Q: What are the two sequences?

A: The target is the delta subunit of malonate decarboxylase from Acidocella: MEQFQIRIEPARPAPGGRRLASLGVNASGNLELLVERSLPPGEAVFDIATAATGFRDLWEAVISDLCARLPVGGLHFSINDGGARPDVVGLRLMQGAALMEQPA

The starting binder is a nanobody: QVQLQESGGGLVQAGGSLRLSCAASEHADGVRSAGWFRQAPGKEREFVAAILVFNGITYYADSVKGRFTISRDNAKRTQYLQMSSLKPEDTAVYYCAASRESLVRRDASDYDYWGQGTQVTVSS

A model of the two together, with the target as the first chain:
């Protein structure tokens, strides 16, 4: 198991008012995600615990690509990854961000 | 109301080890971050370590990295601070802390609940 943090600043502020969302499952090929609106609106943080070692650069690439396309500022993503492939990672993160766009 | 109680403090020789424990009351199910702070006489309370409840990610002050380990048993609502390679400058009252948010900042003002503290004294 490997763990690390990726911080994105500047980030465009995430719309919506929902303060907390969770989704997914920590199982082989999948990930569990908790998203909290708890940061200043110009930054986002991703705290990753993953079953797969040696993939930090891949996580940085997937997250950087997501943040270039989606406004996630103010959101803290906590991730329990069971070894998800990059497309599943991207999907789960997009789903989490979309949930947080809902009204409070 | 979450109530926190530290234990395990005491006197230890430089280079030694000590394990602190912090137990939380039954109303701690909403806690998302757990941490340790310390305060030496005449100084402000400073961040030592924190752990996220959701995925076990840990944070450490630079002064304790590699020497201290925070851990948590979520089922028991208990957090631990394993201190090793202790130095006289580690002498302080150690406080456990908890928050209803998963915190990335290290300010004492971000924590909602506090214990009463336990004294750790490291002799040369």
């Amino acid at each position: 198991m490997e763990q690390f943090q990726i911080r994105i600043e500047p980030a465009r502020p995430a719309p919506g008012g929902r303060r907390l969302a969770s989704l997914g499952v920590n199982a082989s090929g999948n990930l569990e995600l908790l998203v909290e609106r708890s940061l200043p609106p110009g930054e986002a943080v991703f705290d990753i615990a993953t079953a797969a070692t040696g993939f930090r650069d891949l996580w940085e690439a997937v997250i950087s690509d997501l943040c270039a396309r989606l406004p996630v500022g103010g959101l803290h993503f906590s991730i329990n990854d069971g070894g998800a492939r990059p497309d599943v990672v991207g999907l789960r993160l997009m789903q989490g961000a979309a949930l947080m766009e809902q009204p409070a | 109301q979450v109530q926190l109680q530290e234990s395990g403090g005491g006197l230890v020789q430089a280079g030694g080890s000590l394990r602190l424990s912090c137990a939380a009351s039954e109303h701690a199910d909403g806690v998302r971050s757990a941490g340790w702070f310390r305060q030496a006489p005449g100084k402000e309370r400073e961040f030592v370590a924190a752990i996220l409840v959701f995925n076990g990610i840990t944070y450490y002050a630079d002064s304790v990295k590699g020497r201290f380990t925070i851990s948590r048993d979520n089922a028991k609502r208990t957090q631990y601070l394993q201190m090793s390679s202790l130095k006289p400058e580690d002498t302080a009252v150690y406080y456990c802390a908890a928050s209803r948010e998963s915190l990335v900042r290290r300010d004492a003002s971000d924590y909602d609940y506090w214990g009463q503290g336990t004294q750790v004294t490291v002799s040369s």

Q: Where is the site?

A: It lies mostly on the target's strands, including Q3, Q5, R7, L20, E32 to L34, E36, V45, D47 to A49, H76 and S78 to N80, with S38 and L39 in a loop. Every structure and outcome here is computed, not measured. Numbering runs sequentially along each chain, without an antibody scheme. Edits are always in the binder, and the partners they touch belong to the target.

Q: The starting design cannot be placed confidently, so its contacts are unknown. What do I57V in CDR2 and R100D in CDR3 do?

A: The pair ranks better and becomes the working design. V57 rests against the target's Q3, D47 and A49, while D100 only grazes E36. The smaller valine may fit the strands more easily, though this design cannot separate the edits.

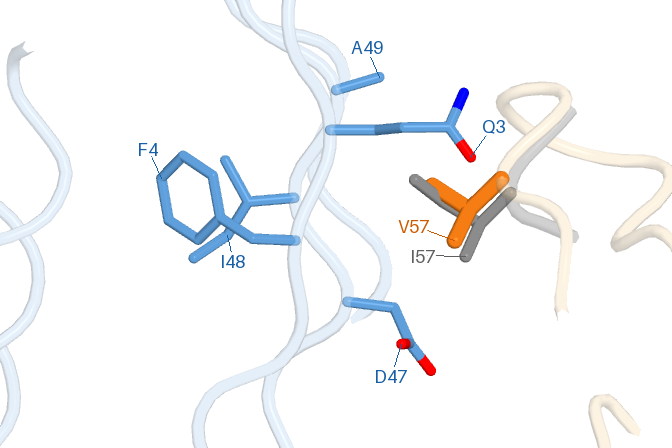
I57V beside target Q3, D47 and A49, with the old side chain gray, the new one orange and target residues blue. Dashes in these pictures mark polar contacts in a single prediction; the discussion ignores those that don't recur across predictions.

Q: Binder S102, in CDR3, hydrogen-bonds to target E36 through both backbone and side chain. What about S102T?

A: It is predicted to diminish binding, and the pose becomes uncertain. Threonine keeps the hydroxyl, but its extra methyl may disturb the geometry of those bonds.

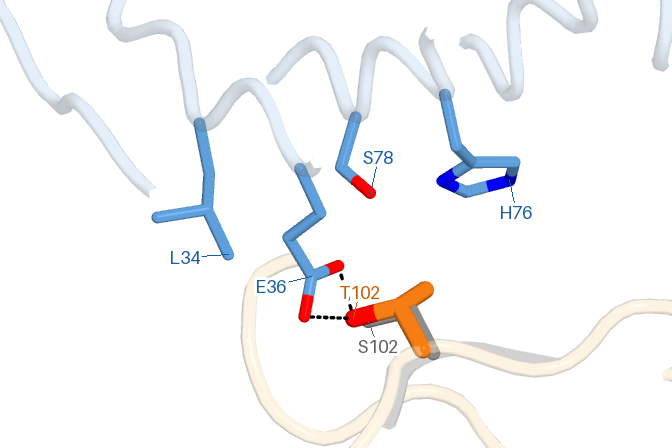
S102T near target L34, E36, H76 and S78.

Q: R105 in CDR3 leans on target P40. How does R105S fare?

A: It ranks far worse, with no reliable placement. Serine lacks arginine's reach and charge, either of which could matter; that one contact hardly explains so large a drop.

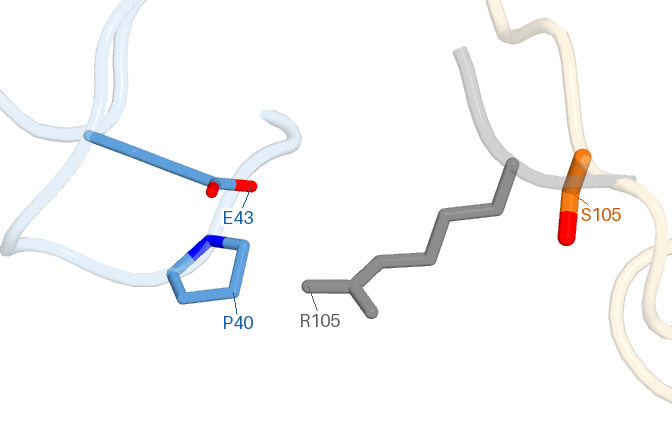
R105S laid onto the earlier pose, near target P40 and E43.

Q: F54 in CDR2 sits against target E32, L33, L34 and S78, and S102 holds E36. What if F54Y comes with S102E?

A: The modelled interaction gets much weaker and has no settled pose. Glutamate would face the like-charged E36, and tyrosine brings a hydroxyl to a partly greasy patch. Either could be responsible.

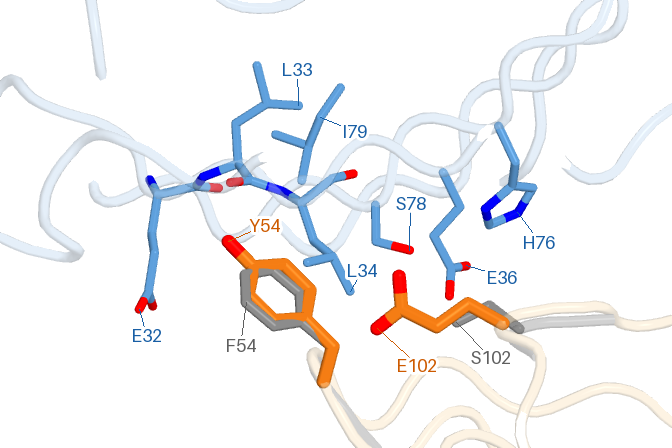
F54Y and S102E laid onto the earlier pose, near target E32, L34, E36 and S78.

Q: In CDR2, N55 hydrogen-bonds to the backbone of target D47 and I79 and touches A49 and N80. Y59 bonds to Q5 and D47. What happens with N55F and Y59D?

A: This design is inferior by the score, and its placement is unclear. Phenylalanine cannot replace the amide's bonds, and aspartate would bring negative charge toward D47, so both edits are suspects.

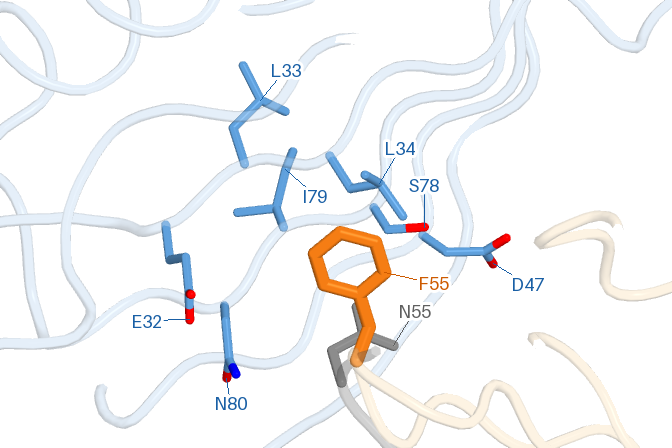
N55F laid onto the earlier pose, near target D47, I79 and N80.

Q: V57 touches target Q3, D47 and A49. What does reverting it with V57I do?

A: The design ranks far worse and cannot be docked confidently. Since D100 is still present, this isolates the valine as necessary to the earlier gain. There seems to be little room for one more carbon.

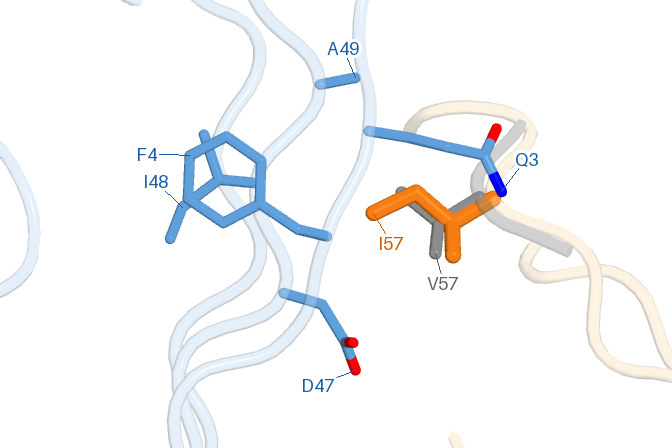
V57I near target Q3, D47 and A49.

Q: N55 bonds to the target backbone, while E101 in CDR3 brushes target R19, E36 and S38. How about N55D with E101D?

A: Much weaker binding is predicted, with no dependable pose. Aspartate has asparagine's shape but cannot donate hydrogen bonds to backbone carbonyls. That is a plausible cause, although shortening E101 may contribute.

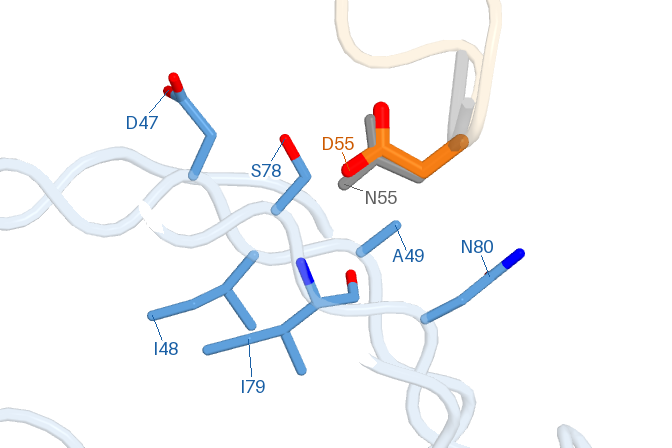
N55D laid onto the earlier pose, near target D47, I79 and N80.

Q: L52 in CDR2 lies against target D47, and E101 makes only glancing contact. What of L52F and E101Y?

A: Together they are far inferior by the score, and no clear pose emerges. Either ring might crowd the interface or reshape its loop.

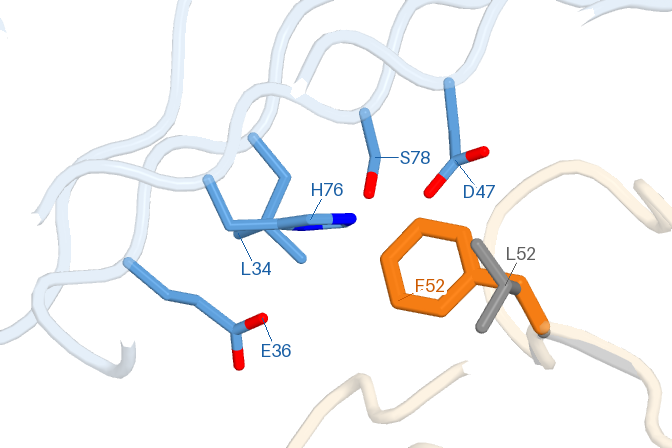
L52F laid onto the earlier pose, near target D47, H76 and S78.

Q: F54 covers the patch around target L33 and L34, next to N55 and its backbone bonds. What do F54I and N55F give?

A: The modelled interaction weakens sharply, leaving the pose in doubt. Moving the ring along by one position removes both the original aromatic contact and the amide, and either loss may suffice.

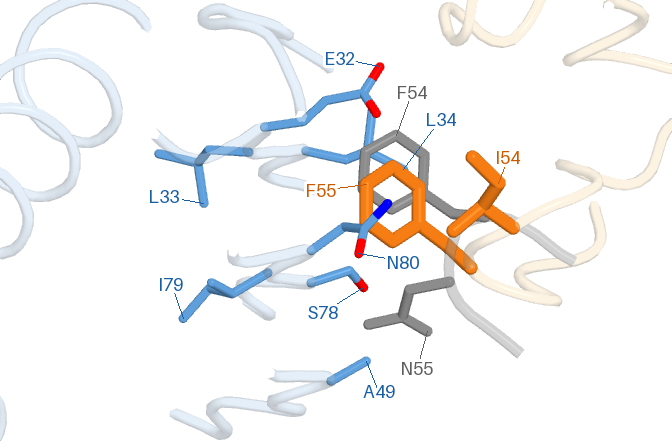
F54I and N55F near target L33, L34, I79 and N80.

Q: R32 in CDR1 touches target L20 and forms a salt bridge with E36. What if R32N is combined with replacing the ring beside L34, through F54N?

A: That ranks far worse, without a trustworthy pose. Two short polar residues probably cover the target's leucines poorly, and the salt bridge is no longer possible.

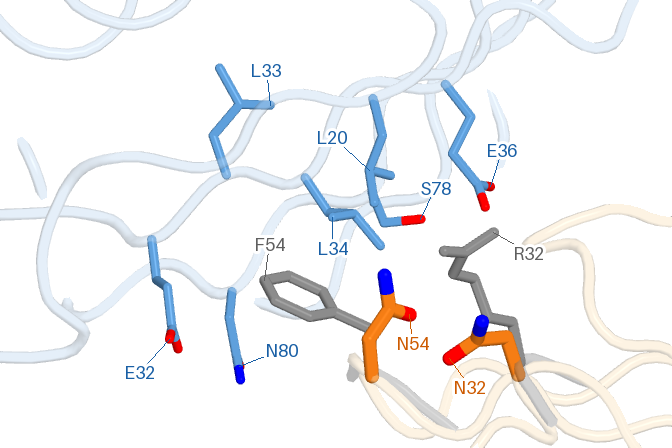
R32N and F54N laid onto the earlier pose, near target L20, L33, L34 and E36.

Q: L52 rests on target D47. How does L52I do alone?

A: It is predicted to boost binding greatly and is carried into the working design. I52 still touches D47, and binder E101 now settles against S38. Meanwhile the binder loses R32's salt bridge to E36, V57's contact with D47 and R105's with P40. These contacts don't explain the gain; branching nearer the backbone may steady CDR2.

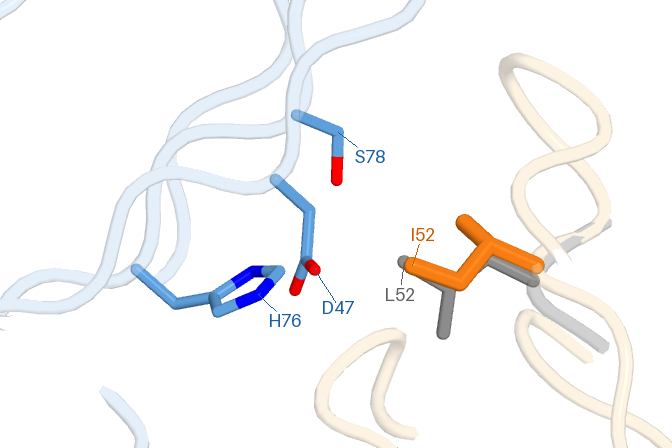
L52I near target D47, H76 and S78.

Q: In CDR3, L103 packs against target L39, V45 and H76, while V104 has no lasting partner. What about L103Y with V104I?

A: The design is predicted to bind more tightly, and both edits join the working design. Y103 keeps those three contacts and adds a hydrogen bond to target R7, while I104 still has no stable contact. A ring with a polar tip plausibly suits this greasy patch with a charged rim, though its effect is not isolated.

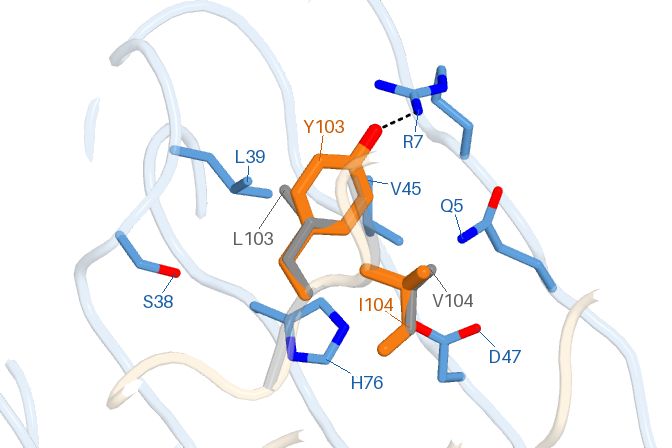
L103Y and V104I near target R7, L39, V45 and H76.

Q: R32 now touches only target L20. Y59 bonds to Q5 and D47 and also lies against D47. What follows from R32G and Y59L?

A: The pair ranks far worse, and the binder has no definite placement. Leucine cannot make tyrosine's hydrogen bonds, while glycine gives up the L20 contact and may loosen CDR1.

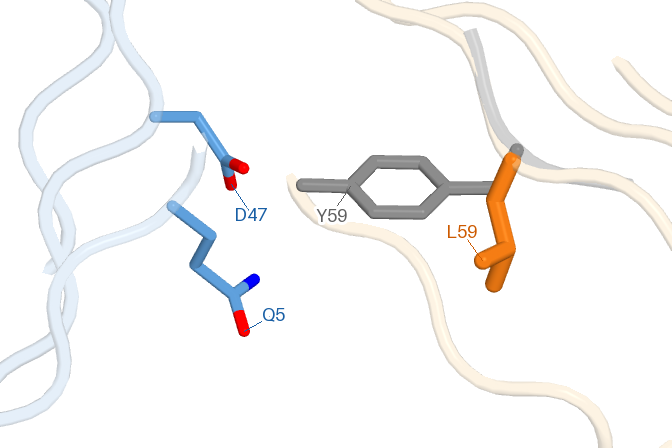
Y59L laid onto the earlier pose, near target Q5 and D47.

Q: N55 still bonds to the backbone of target D47 and I79, nestled against A49, I79 and N80. What does N55K do?

A: It is predicted to diminish binding severely, with no convincing pose. This single edit shows that the position matters in itself. Given the designs with phenylalanine and aspartate too, the spot appears to need a compact, neutral amide.

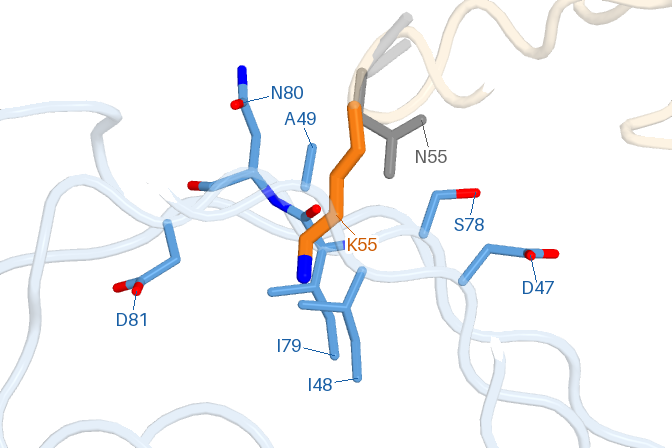
N55K laid onto the earlier pose, near target D47, I79 and N80.

Q: With R32 on target L20 and F54 on E32, L33, L34 and S78, how do R32I and F54Q fare?

A: They are far inferior by the score, and the pose is unresolved. Isoleucine may not reach L20, and glutamine lacks a flat hydrophobic face. The blame cannot be divided.

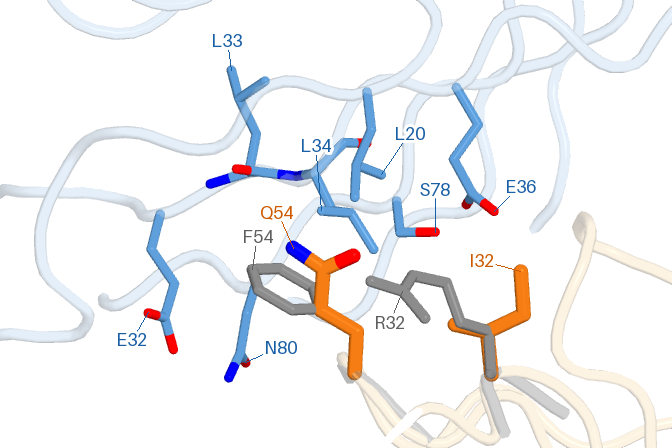
R32I and F54Q laid onto the earlier pose, near target L20, L33, L34 and S78.

Q: T58 in CDR2 hydrogen-bonds to target Q3 by backbone and side chain, and Y59 engages Q5 and D47. What about T58R and Y59S?

A: The modelled interaction gets far weaker. R58 keeps only the backbone bond to Q3, and S59 makes no persistent contact. Serine's hydroxyl probably falls short of tyrosine's partners, though the lost threonine bond may also count.

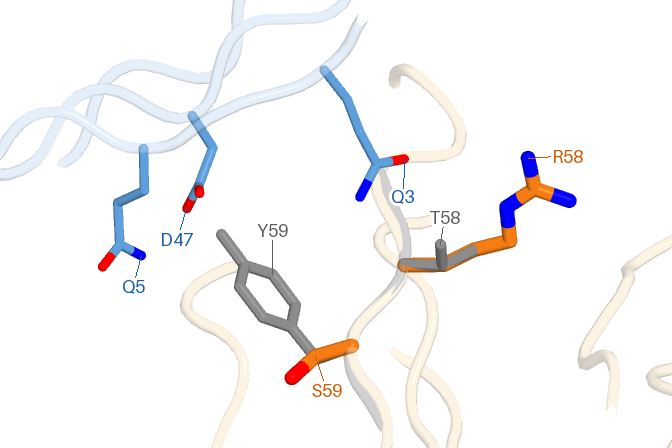
T58R and Y59S near target Q3, Q5 and D47.

Q: G56 in CDR2 just skims target Q3, and E101 rests on S38. What do G56V and E101N do?

A: They rank worse. V56 still only skims Q3, and N101 gains a hydrogen bond to S38, so the contacts don't account for the decline. Valine may strain a turn that favors glycine.

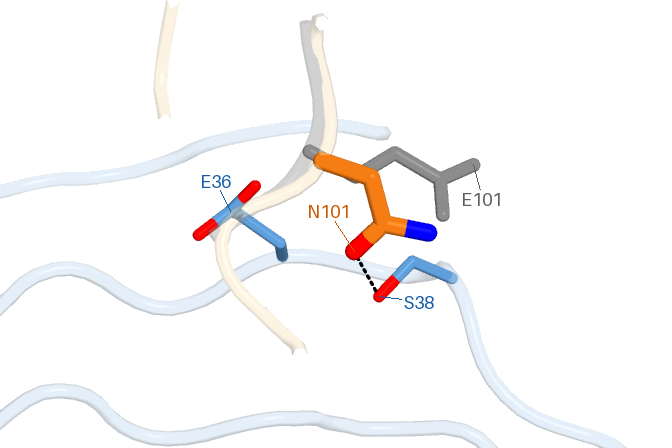
E101N near target E36 and S38.

Q: R32 touches target L20, while Y103 bonds to R7 and covers L39, V45 and H76. What happens with R32G and Y103G?

A: This design is expected to bind much more weakly and has no secure pose. Both side chains vanish, which likely costs packing and makes two loops more flexible.

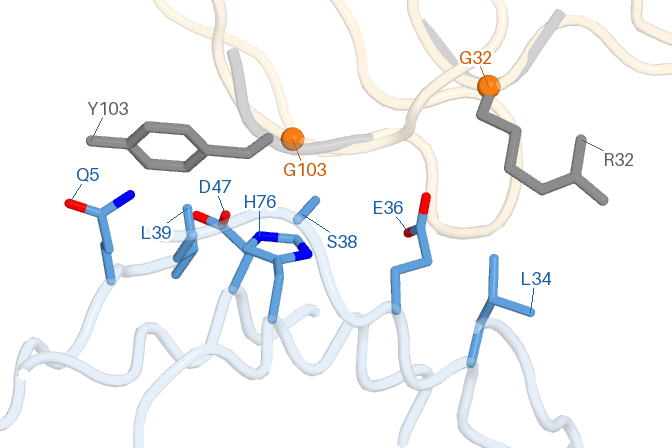
R32G and Y103G laid onto the earlier pose, near target E36, L39 and H76.

Q: Neither A28 in CDR1 nor A108 in CDR3 holds a steady contact with the target. How about A28S and A108P?

A: The ranking is essentially unchanged, so the working design stays. Neither new residue engages the target, which probably explains the tolerance.

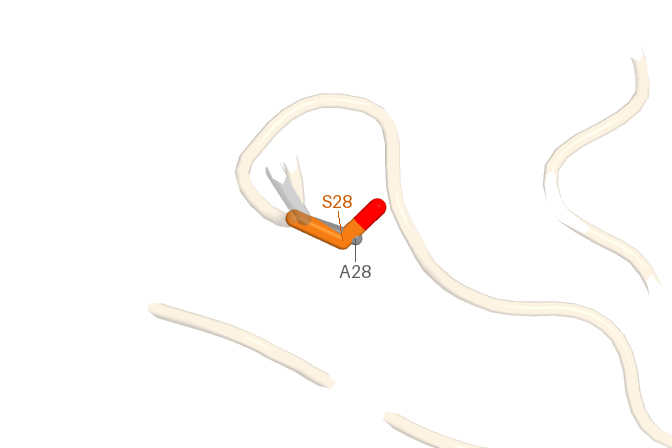
A28S, with no target residue close enough to be drawn.

Q: Which design is best overall?

A: The one carrying L52I, V57 from I57V, R100D, L103Y and V104I. It ranks far better than the start and has a confidently predicted interface: QVQLQESGGGLVQAGGSLRLSCAASEHADGVRSAGWFRQAPGKEREFVAAIIVFNGVTYYADSVKGRFTISRDNAKRTQYLQMSSLKPEDTAVYYCAASDESYIRRDASDYDYWGQGTQVTVSS

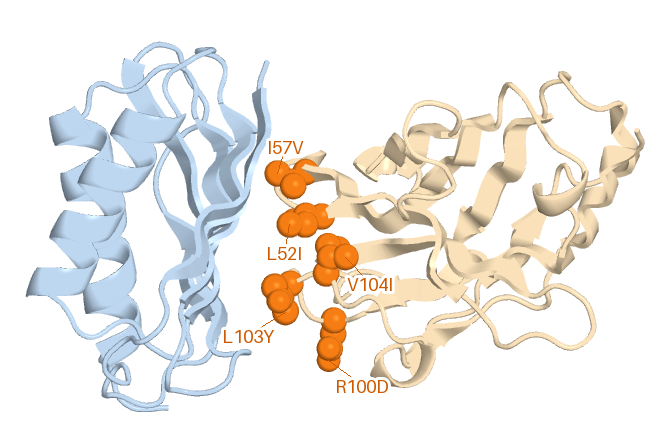
The final complex, with the target pale blue, the binder pale orange and side chains that differ from the start as orange spheres.

Q: What does this target want from a binder?

A: The predictions favor a closely fitted CDR2 against the target's strands. Single edits support isoleucine at binder position 52 beside D47, asparagine at 55 for the backbone of D47 and I79, and a compact valine at 57 against Q3 and A49. In CDR3 they support a small serine at 102 for E36 and arginine at 105, which in the final model bonds to the backbone of S38.

Paired edits, with less certainty, favor the binder's F54 ring over L33 and L34, the long R32 on L20, and T58 and Y59 hydrogen-bonding to Q3, Q5 and D47. They also favor Y103 spanning the L39 and V45 patch to reach R7, and keeping G56 and E101.

The predictions argue against extra bulk at binder positions 57 and 102, replacing the amide at 55, stripping long or aromatic contact residues, and probably placing acids opposite the target's E36 or D47. Here a single carbon, added or moved, can matter greatly, while an extra hydrogen bond does not guarantee a better rank.